# An antibody Fv against a MerR family regulator

A lysine sits at the end of a helix in the target, a MerR family transcriptional regulator from Mycobacteriaceae. It offers a binder three kinds of chemistry: a positive charge, a hydrocarbon stem and a backbone available for hydrogen bonding.

Target sequence: MSEYRLEDLARISGVSARNIRAYRERGLLDSPRRVGRSAYYGERHLAQLTAISQLLAKGFNSAHIAEFFAGLRSGKDLSEASGSTRRTGADQTHRRST

Starting antibody Fv: VH: EVKLLESGPGLVQPSQTLSLTCTVSGFSLTGYAVSWVRQPPGKGLEWIAAIWINGSADYNSALKSRLSINRDTSKSQVFLKMNSLQTEDTAIYFCTRLSLIPILPYWGPGTMVTVSS VL: DIQMTQSPPSLSASLGDKVTITCQASQDVGFLLAWYQQKPGKAPRQLIRYVSILVLGTPSRFSGSGSGRDFSFSISNVASEDIASYYCLQFNFPFTFGAGTKLEIK

Co-folded model of the target and the binder:
């Protein structure tokens, strides 16, 4: 997997390092992997920045973008649930025992 | 209550320009995007254009050269124009609204457009 | 634009069957996929968003799964009210529908 330092992520994504930090502080971008004092970003972060940039270009605000990523996480979690994981959802309250 | 209603000419001749209007209520066009989707008789759905909350537009690339989407936010209207109509453009045209981002949960009833000489 | 290949184009099922419809994207769309139901003469209705999240009012016998390029939609215990056409939509701009699947009861 390719890993990028902040300045390289900014160059590749076209998003300023200042804006990348701001998106992290607002919870829109996942935290980097840390090795000592160094932070490393991966393809996931590049995909997130691409999505953020596209949505901003359409006039969506931070709340819209946060909800978009919340939907993605929920869909991913439901799709990846194992048979040993208890199910919870808005349509029922029972859970599958493990 | 969110509502969308399409209006258009019904019958149009080949080579002419189609003009469709989507009139919306229950939301502001400055807060939500609107999209157009068409369905030829007996066939599937085809997304054709969207106008985003900042007024920028995106189009289906196969149709882009013939399409224009615009809006009048003060009248709660979205407009679709399609040039150089052919019989293959015969379809029901729906306008839709995105909820928060980017799915199409609200649809108008559609308006039939027949392209025939 | 991203192409969506939906299979099968039609299905014939008995009441109580489980049926499965698939969509394949020409490129990775992550979890940006929804499923729609359309009854004759009506506008489509959204059933599932983000691959697997049921929209409020969608019966629990409907389900979705997949990621990336390969997606599935299933109806358990098919009922007569499920007679409709079903479409996937990828929404990793610009939007693309699958060609649809017509479900009939035999």
């Amino acid at each position: 997997m390719s890993e990028y330092r902040l300045e390289d992520l900014a160059r590749i994504s076209g998003v300023s390092a200042r804006n990348i930090r701001a998106y992290r502080e607002r919870g829109l971008l996942d935290s980097p992997r840390r090795v000592g004092r160094s932070a490393y970003y991966g393809e996931r972060h590049l995909a997130q920045l691409t999505a953020i940039s596209q949505l901003l270009a359409k006039g969506f605000n931070s709340a819209h973008i946060a909800e978009f990523f919340a939907g993605l996480r929920s869909g991913k979690d439901l799709s990846e649930a194992s048979g040993s994981t208890r199910r919870t959802g808005a349509d029922q309250t029972h859970r599958r025992s493990t | 209550e969110v509502k969308l209603l399409e209006s258009g000419p019904g019958l149009v001749q080949p080579s002419q320009t189609l003009s469709l209007t989507c009139t919306v209520s229950g939301f502001s066009l400055t807060g939500y995007a609107v999209s157009w989707v068409r369905q030829p008789p007996g066939k599937g759905l085809e997304w054709i254009a969207a106008i985003w909350i900042n007024g920028s537009a995106d189009y289906n690339s196969a149709l882009k050269s013939r399409l224009s989407i615009n809006r009048d936010t003060s009248k709660s209207q979205v407009f679709l124009k399609m040039n150089s109509l052919q019989t293959e453009d015969t379809a029901i045209y729906f306008c839709t609204r995105l909820s928060l981002i980017p799915i199409l949960p609200y649809w108008g009833p559609g308006t039939m457009v027949t392209v025939s000489s | 634009d991203i192409q969506m290949t939906q299979s099968p184009p039609s299905l014939s099922a008995s009441l109580g069957d489980k049926v499965t419809i698939t969509c394949q994207a020409s490129q990775d769309v992550g979890f940006l996929l929804a499923w729609y139901q359309q009854k004759p003469g009506k506008a489509p209705r959204q059933l599932i968003r983000y691959v697997s999240i049921l929209v409020l009012g969608t019966p629990s016998r409907f389900s979705g799964s997949g990621s990336g390029r390969d997606f599935s939609f299933s109806i358990s215990n098919v009922a007569s009210e499920d007679i409709a056409s079903y479409y996937c939509l990828q929404f990793n701009f610009p939007f693309t529908f699958g060609a649809g699947t017509k479900l009939e009861i035999k």

Binder residues are labelled heavy or light and numbered sequentially along each chain. All structures and effects here are computed, and none is confirmed by experiment.

The lysine, target Lys58, initially forms a salt bridge with heavy Asp58, lies against heavy Trp52 and makes backbone hydrogen bonds with heavy Ile53 and Asn54. CDR-H3 covers target Leu55, Phe60 and Phe68, while the light chain extends to target Leu72, Gly75 and Lys76. Each round modifies the parent, the best design so far.

## Round 1

Heavy Ile53 to Leu, heavy Leu100 to Met and light Phe31 to Met together increase predicted affinity, giving a new parent. Heavy Leu53 keeps the backbone bond to target Lys58, and light Met31 still meets target Gly75 and Lys76. Heavy Met100 trades target Glu67 for Leu55 and His64, plausibly better company for a nonpolar side chain, although no single substitution can be credited.

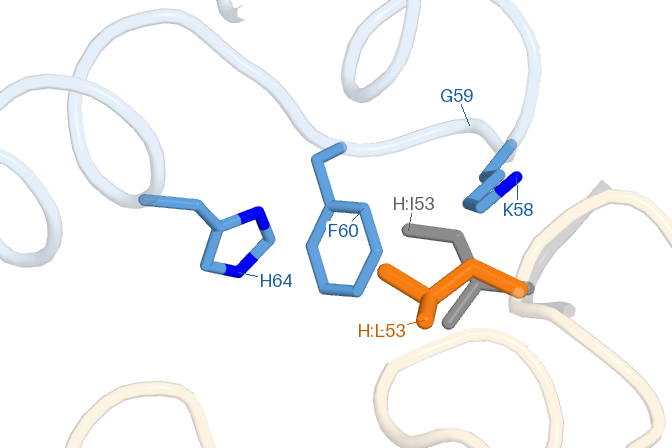
Heavy Ile53 (gray) to Leu (orange), with target Lys58, Gly59, Phe60 and His64 in blue. The close-ups each come from a single predicted structure, whose polar contacts are dashed; some don't hold up in repeat predictions, and the text doesn't count them.

## Round 2

With heavy Leu53 to Phe, predicted affinity decreases sharply, and the parent stays. The ring reaches target His64, but the binder shifts and heavy Asn54 loses its backbone bond to target Lys58. The extra bulk appears to disturb the fit of CDR-H2 around the helix end.

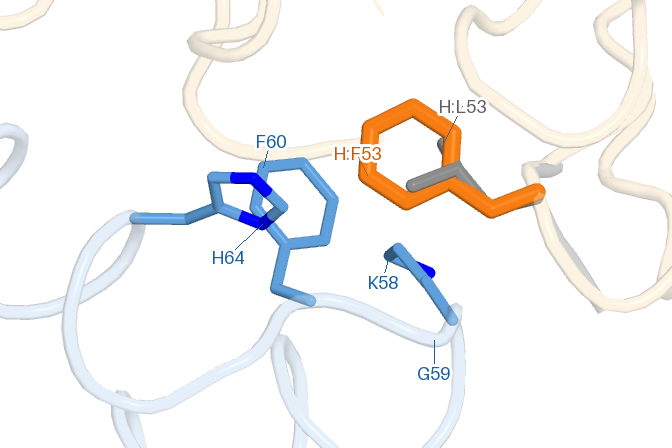
Heavy Leu53 to Phe near target Lys58, Phe60 and His64, with the parent overlaid on the new pose.

## Round 3

Light Leu32 to Thr increases predicted affinity and is carried forward. The smaller CDR-L1 residue keeps target Phe68 but releases Leu72, which light Met31 takes up. Light Phe93 also gains packing against target Gln54 and Leu55. Less bulk here may let the neighbouring side chains settle closer.

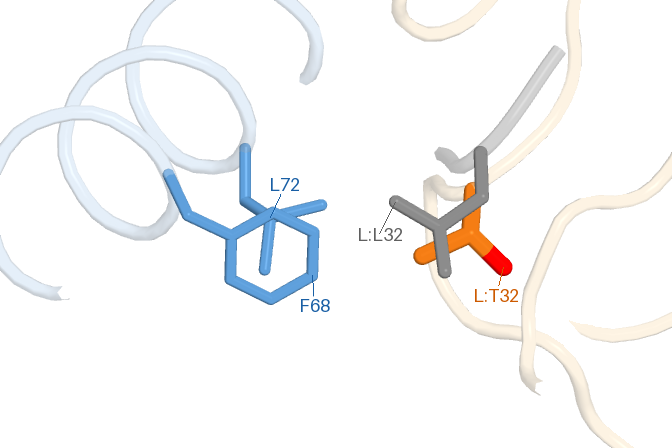
Light Leu32 to Thr beside target Phe68 and Leu72.

## Round 4

Heavy Ser99 to Leu leaves predicted affinity essentially unchanged and is not kept. Neither side chain at this CDR-H3 position touches the target consistently, so the added hydrocarbon probably has little to rest against.

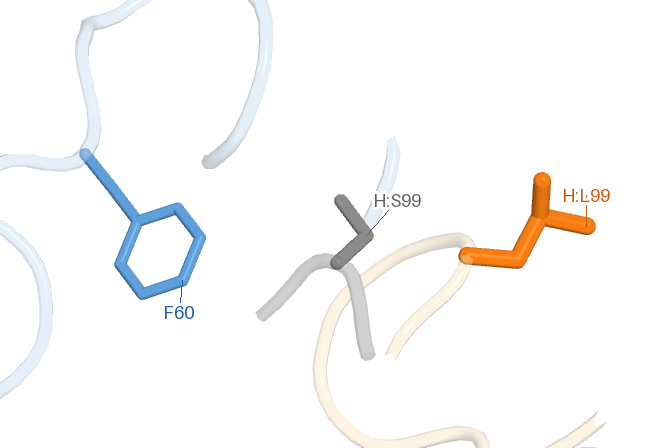
Heavy Ser99 to Leu, shown with target Phe60.

## Round 5

Combining heavy Leu53 to Tyr, heavy Asn54 to Tyr and light Ser52 to Ile greatly decreases predicted affinity, and all are discarded. In the parent, both heavy residues hydrogen-bond to the backbone of target Lys58, and light Ser52 to that of target Gly75. Two rings might crowd the helix end, but the variant cannot be placed reliably enough to tell.

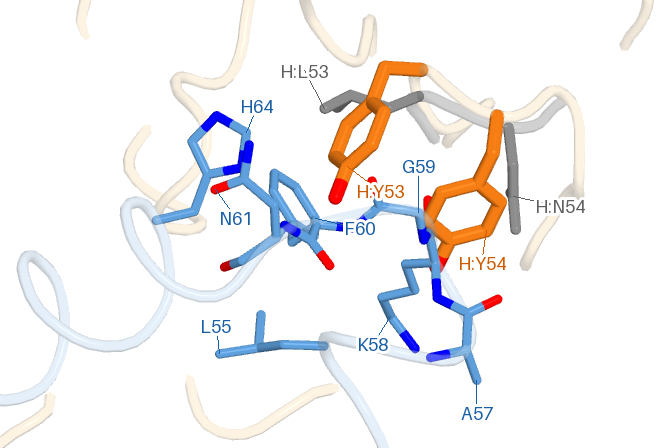
Heavy Leu53 to Tyr and Asn54 to Tyr, overlaid on the parent's pose near target Ala57, Lys58 and Phe60.

## Round 6

After light Ser52 to Gly, predicted affinity holds about level, and the parent is retained. The CDR-L2 serine hydrogen-bonds to target Gly75 and touches Leu78 and Ser79, whereas glycine only grazes Leu78. These contacts seem to contribute little overall, perhaps because water can satisfy the same polar groups.

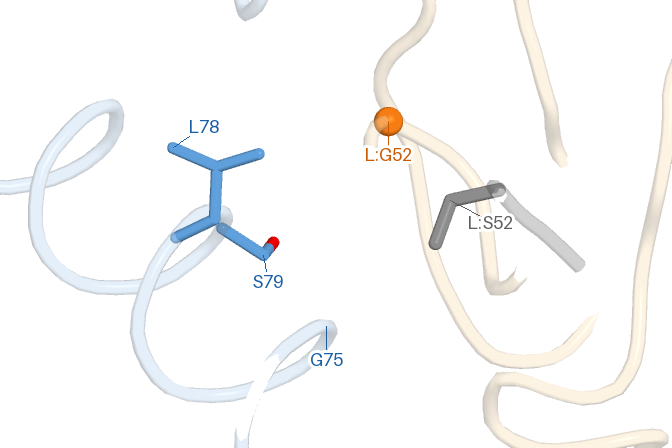
Light Ser52 to Gly with target Gly75, Leu78 and Ser79.

## Round 7

Heavy Met100 to Leu, light Met31 to Lys and light Ile53 to Thr bring a large decrease in predicted affinity and are dropped. Heavy Leu100 touches more of the hydrophobic patch than methionine does. However, light Lys31 exchanges packing on target Leu72, Gly75 and Lys76 for a hydrogen bond to the Gly75 backbone, and light Thr53 scarcely reaches target Ser74. The lost light-chain packing may outweigh the gains.

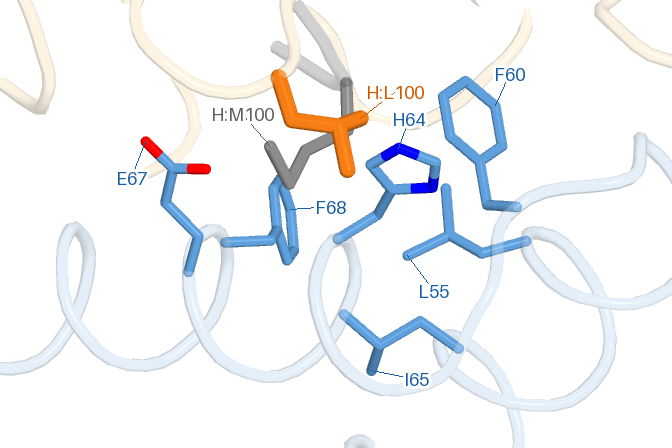
Heavy Met100 to Leu among target Leu55, Phe60, His64 and Phe68.

## Round 8

When heavy Ala33 to Gly accompanies light Met31 to Lys and light Ile53 to Thr, predicted affinity again decreases steeply, and the parent stands. Heavy position 33 has no stable target contact in either form, while both light residues lose most of their packing around target Gly75. Two similar results implicate the shared polar pair without separating its members.

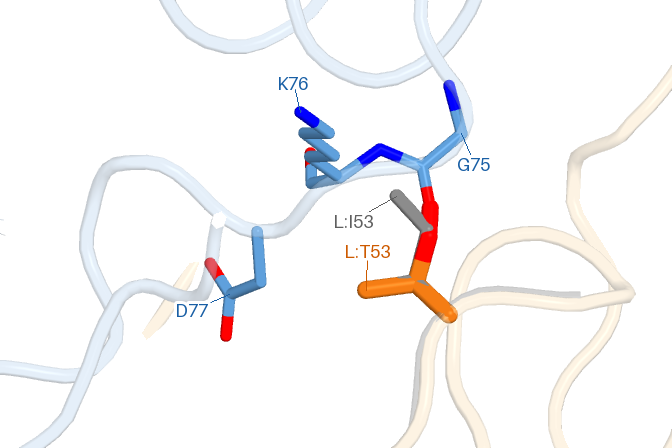
Light Ile53 to Thr near target Gly75, Lys76 and Asp77, with the parent overlaid on the new pose.

## Round 9

Heavy Ser56 to Trp, light Thr32 to Tyr and light Phe93 to Leu strongly decrease predicted affinity and are not adopted. In the parent, heavy Ser56 skims target Ala57 and Lys58, light Thr32 meets target Phe68, and light Phe93 covers target Gln54, Leu55 and Lys58. The variant has no dependable binding geometry, so crowding and lost aromatic packing both remain conjectures.

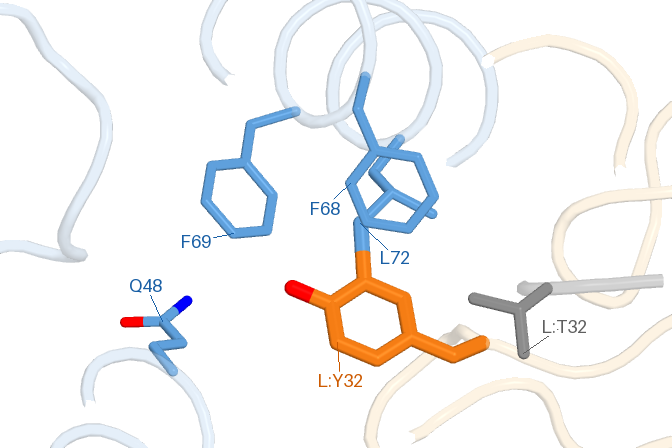
Light Thr32 to Tyr with target Phe68, Phe69 and Leu72.

## Round 10

Light Ile53 to Tyr alone causes a large decrease in predicted affinity, so isoleucine remains. Tyrosine keeps target Ser74 and Gly75 and adds a hydrogen bond to Arg87. Yet the binder moves, separating light Tyr50 from target Phe68 and breaking the bond from light Ser52 to target Gly75. As in round 2, a new contact apparently fails to repay a disturbed fit.

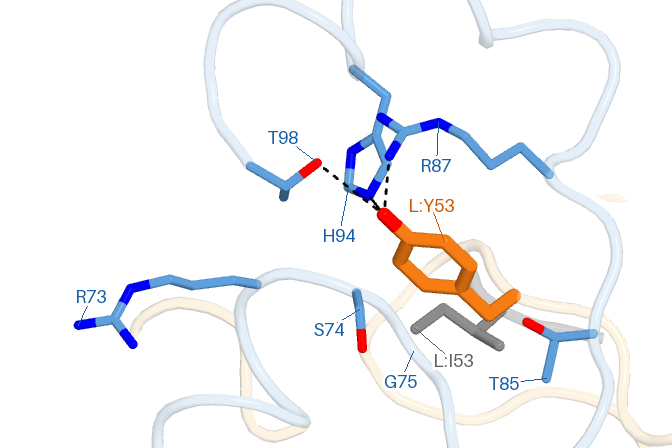
Light Ile53 to Tyr near target Ser74, Gly75 and Arg87, with the parent overlaid on the new pose.

## Round 11

With heavy Leu53 to Val, heavy Met100 to Val and light Tyr50 to Ala, predicted affinity decreases greatly, leaving the parent in place. The original side chains rest against target Phe60, His64 and Phe68, respectively. Shortening all three probably removes useful packing, though the modelled complex is too uncertain to show it.

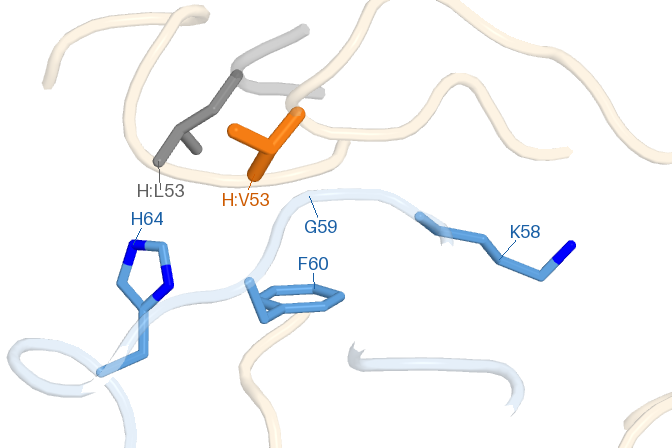
Heavy Leu53 to Val beside target Lys58, Gly59, Phe60 and His64.

## Round 12

Heavy Trp52 to Asp, light Tyr50 to Phe and light Phe91 to Thr sharply decrease predicted affinity and are set aside. In the parent, heavy Trp52 lies against target Lys58 and Phe60, and both light rings touch target Phe68. No reliable arrangement emerges for the variant. Losing two aromatic surfaces is a plausible cause, but the tyrosine hydroxyl could also matter.

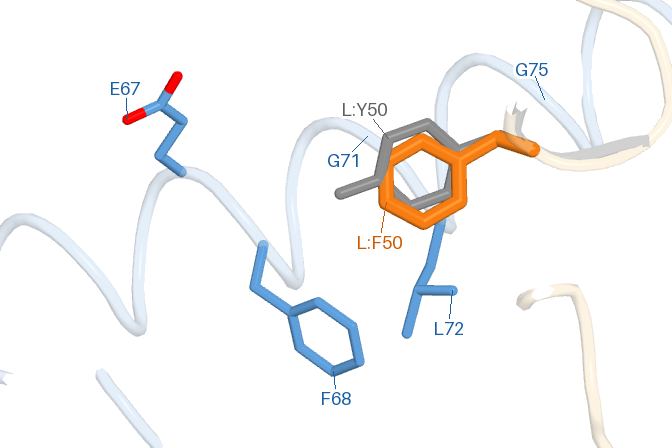
Light Tyr50 to Phe, overlaid on the parent's pose near target Phe68, Gly71 and Leu72.

## Round 13

The single substitution heavy Asp58 to Ile decreases predicted affinity steeply and is rejected. Isoleucine cannot replace the salt bridge to target Lys58, and the binder's placement becomes uncertain. This suggests that the lysine needs a countercharge when CDR-H2 covers it.

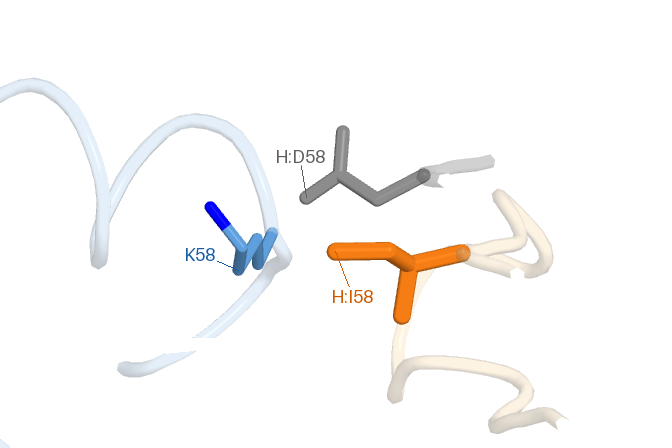
Heavy Asp58 to Ile with target Lys58.

## Round 14

Heavy Ile101 to Val, light Ser52 to Gly and light Pro94 to Leu increase predicted affinity, and the variant becomes the parent. Where isoleucine touches only target Phe68, heavy Val101 also meets target Phe60, His64 and Glu67. Light Phe93 gains target Ala51 and Phe68 while leaving Lys58. Light Gly52, neutral on its own earlier, again gives up the serine's hydrogen bond, and light position 94 has no steady contact before or after. Closer seating of CDR-H3 is a reasonable explanation, although light Leu94 could act indirectly.

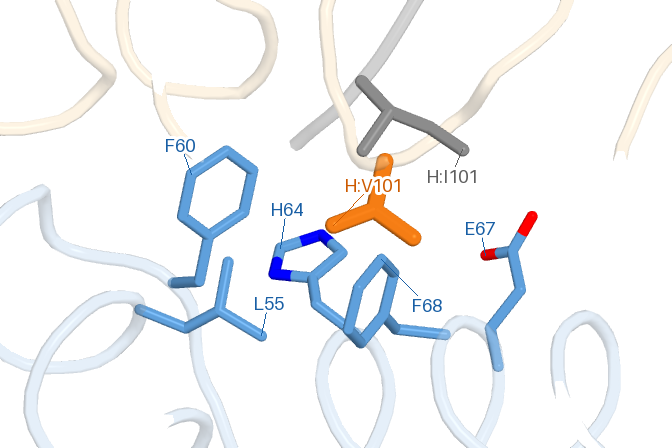
Heavy Ile101 to Val among target Phe60, His64, Glu67 and Phe68, with the preceding design overlaid on the new pose.

## Round 15

Heavy Asn54 to Tyr, heavy Ser99 to Asn and light Phe93 to Tyr produce a large decrease in predicted affinity and are not retained. In the parent, heavy Asn54 hydrogen-bonds to the backbone of target Ala57, heavy Ser99 brushes target Phe60, and light Phe93 occupies a largely nonpolar patch. The variant yields no trustworthy contacts. Heavy Tyr54 also appears in round 5, making it a suspect, but it is never tested alone.

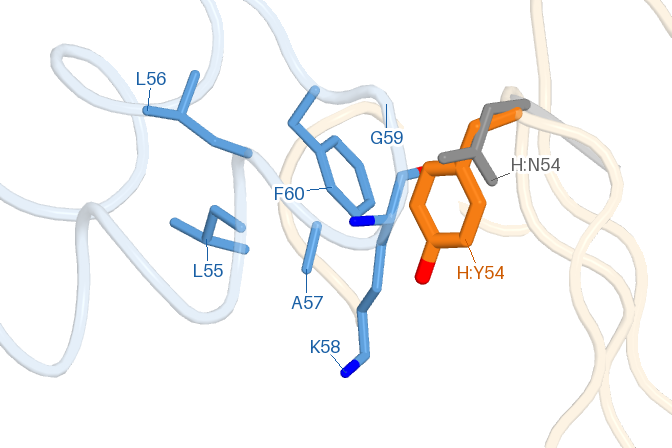
Heavy Asn54 to Tyr, overlaid on the parent's pose near target Ala57, Lys58 and Gly59.

## What the target wants

The best design comes from round 14, with predicted affinity far above the start. It carries heavy Leu53, Met100 and Val101, and light Met31, Thr32, Gly52 and Leu94.

Final sequence: VH: EVKLLESGPGLVQPSQTLSLTCTVSGFSLTGYAVSWVRQPPGKGLEWIAAIWLNGSADYNSALKSRLSINRDTSKSQVFLKMNSLQTEDTAIYFCTRLSMVPILPYWGPGTMVTVSS VL: DIQMTQSPPSLSASLGDKVTITCQASQDVGMTLAWYQQKPGKAPRQLIRYVGILVLGTPSRFSGSGSGRDFSFSISNVASEDIASYYCLQFNFLFTFGAGTKLEIK

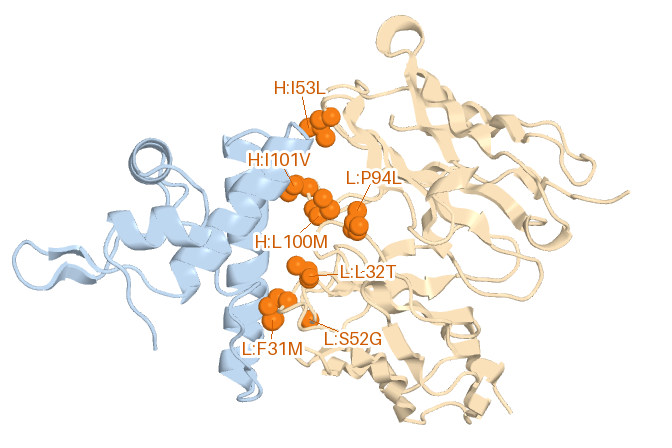
The final complex, with the target pale blue, the binder pale orange and the changed side chains as orange spheres.

Around target Lys58, the predictions favor a carboxylate at heavy 58, alongside aromatic heavy Trp52 and the backbone bonds of heavy Leu53 and Asn54. Over target Phe60 and Phe68, they favor flexible heavy Met100 with compact heavy Val101 and light Thr32, bordered by rings at light 50, 91 and 93. Near target Gly75, they prefer nonpolar, medium-sized residues at light 31 and 53. Several of these preferences rest only on grouped substitutions.

The clearest things to avoid are losing the salt bridge and placing an aromatic ring at position 53 of either chain. Making light 31 and 53 polar together is also disfavored. Heavy 99 and light 52 tolerate the single substitutions tried, with no predicted gain.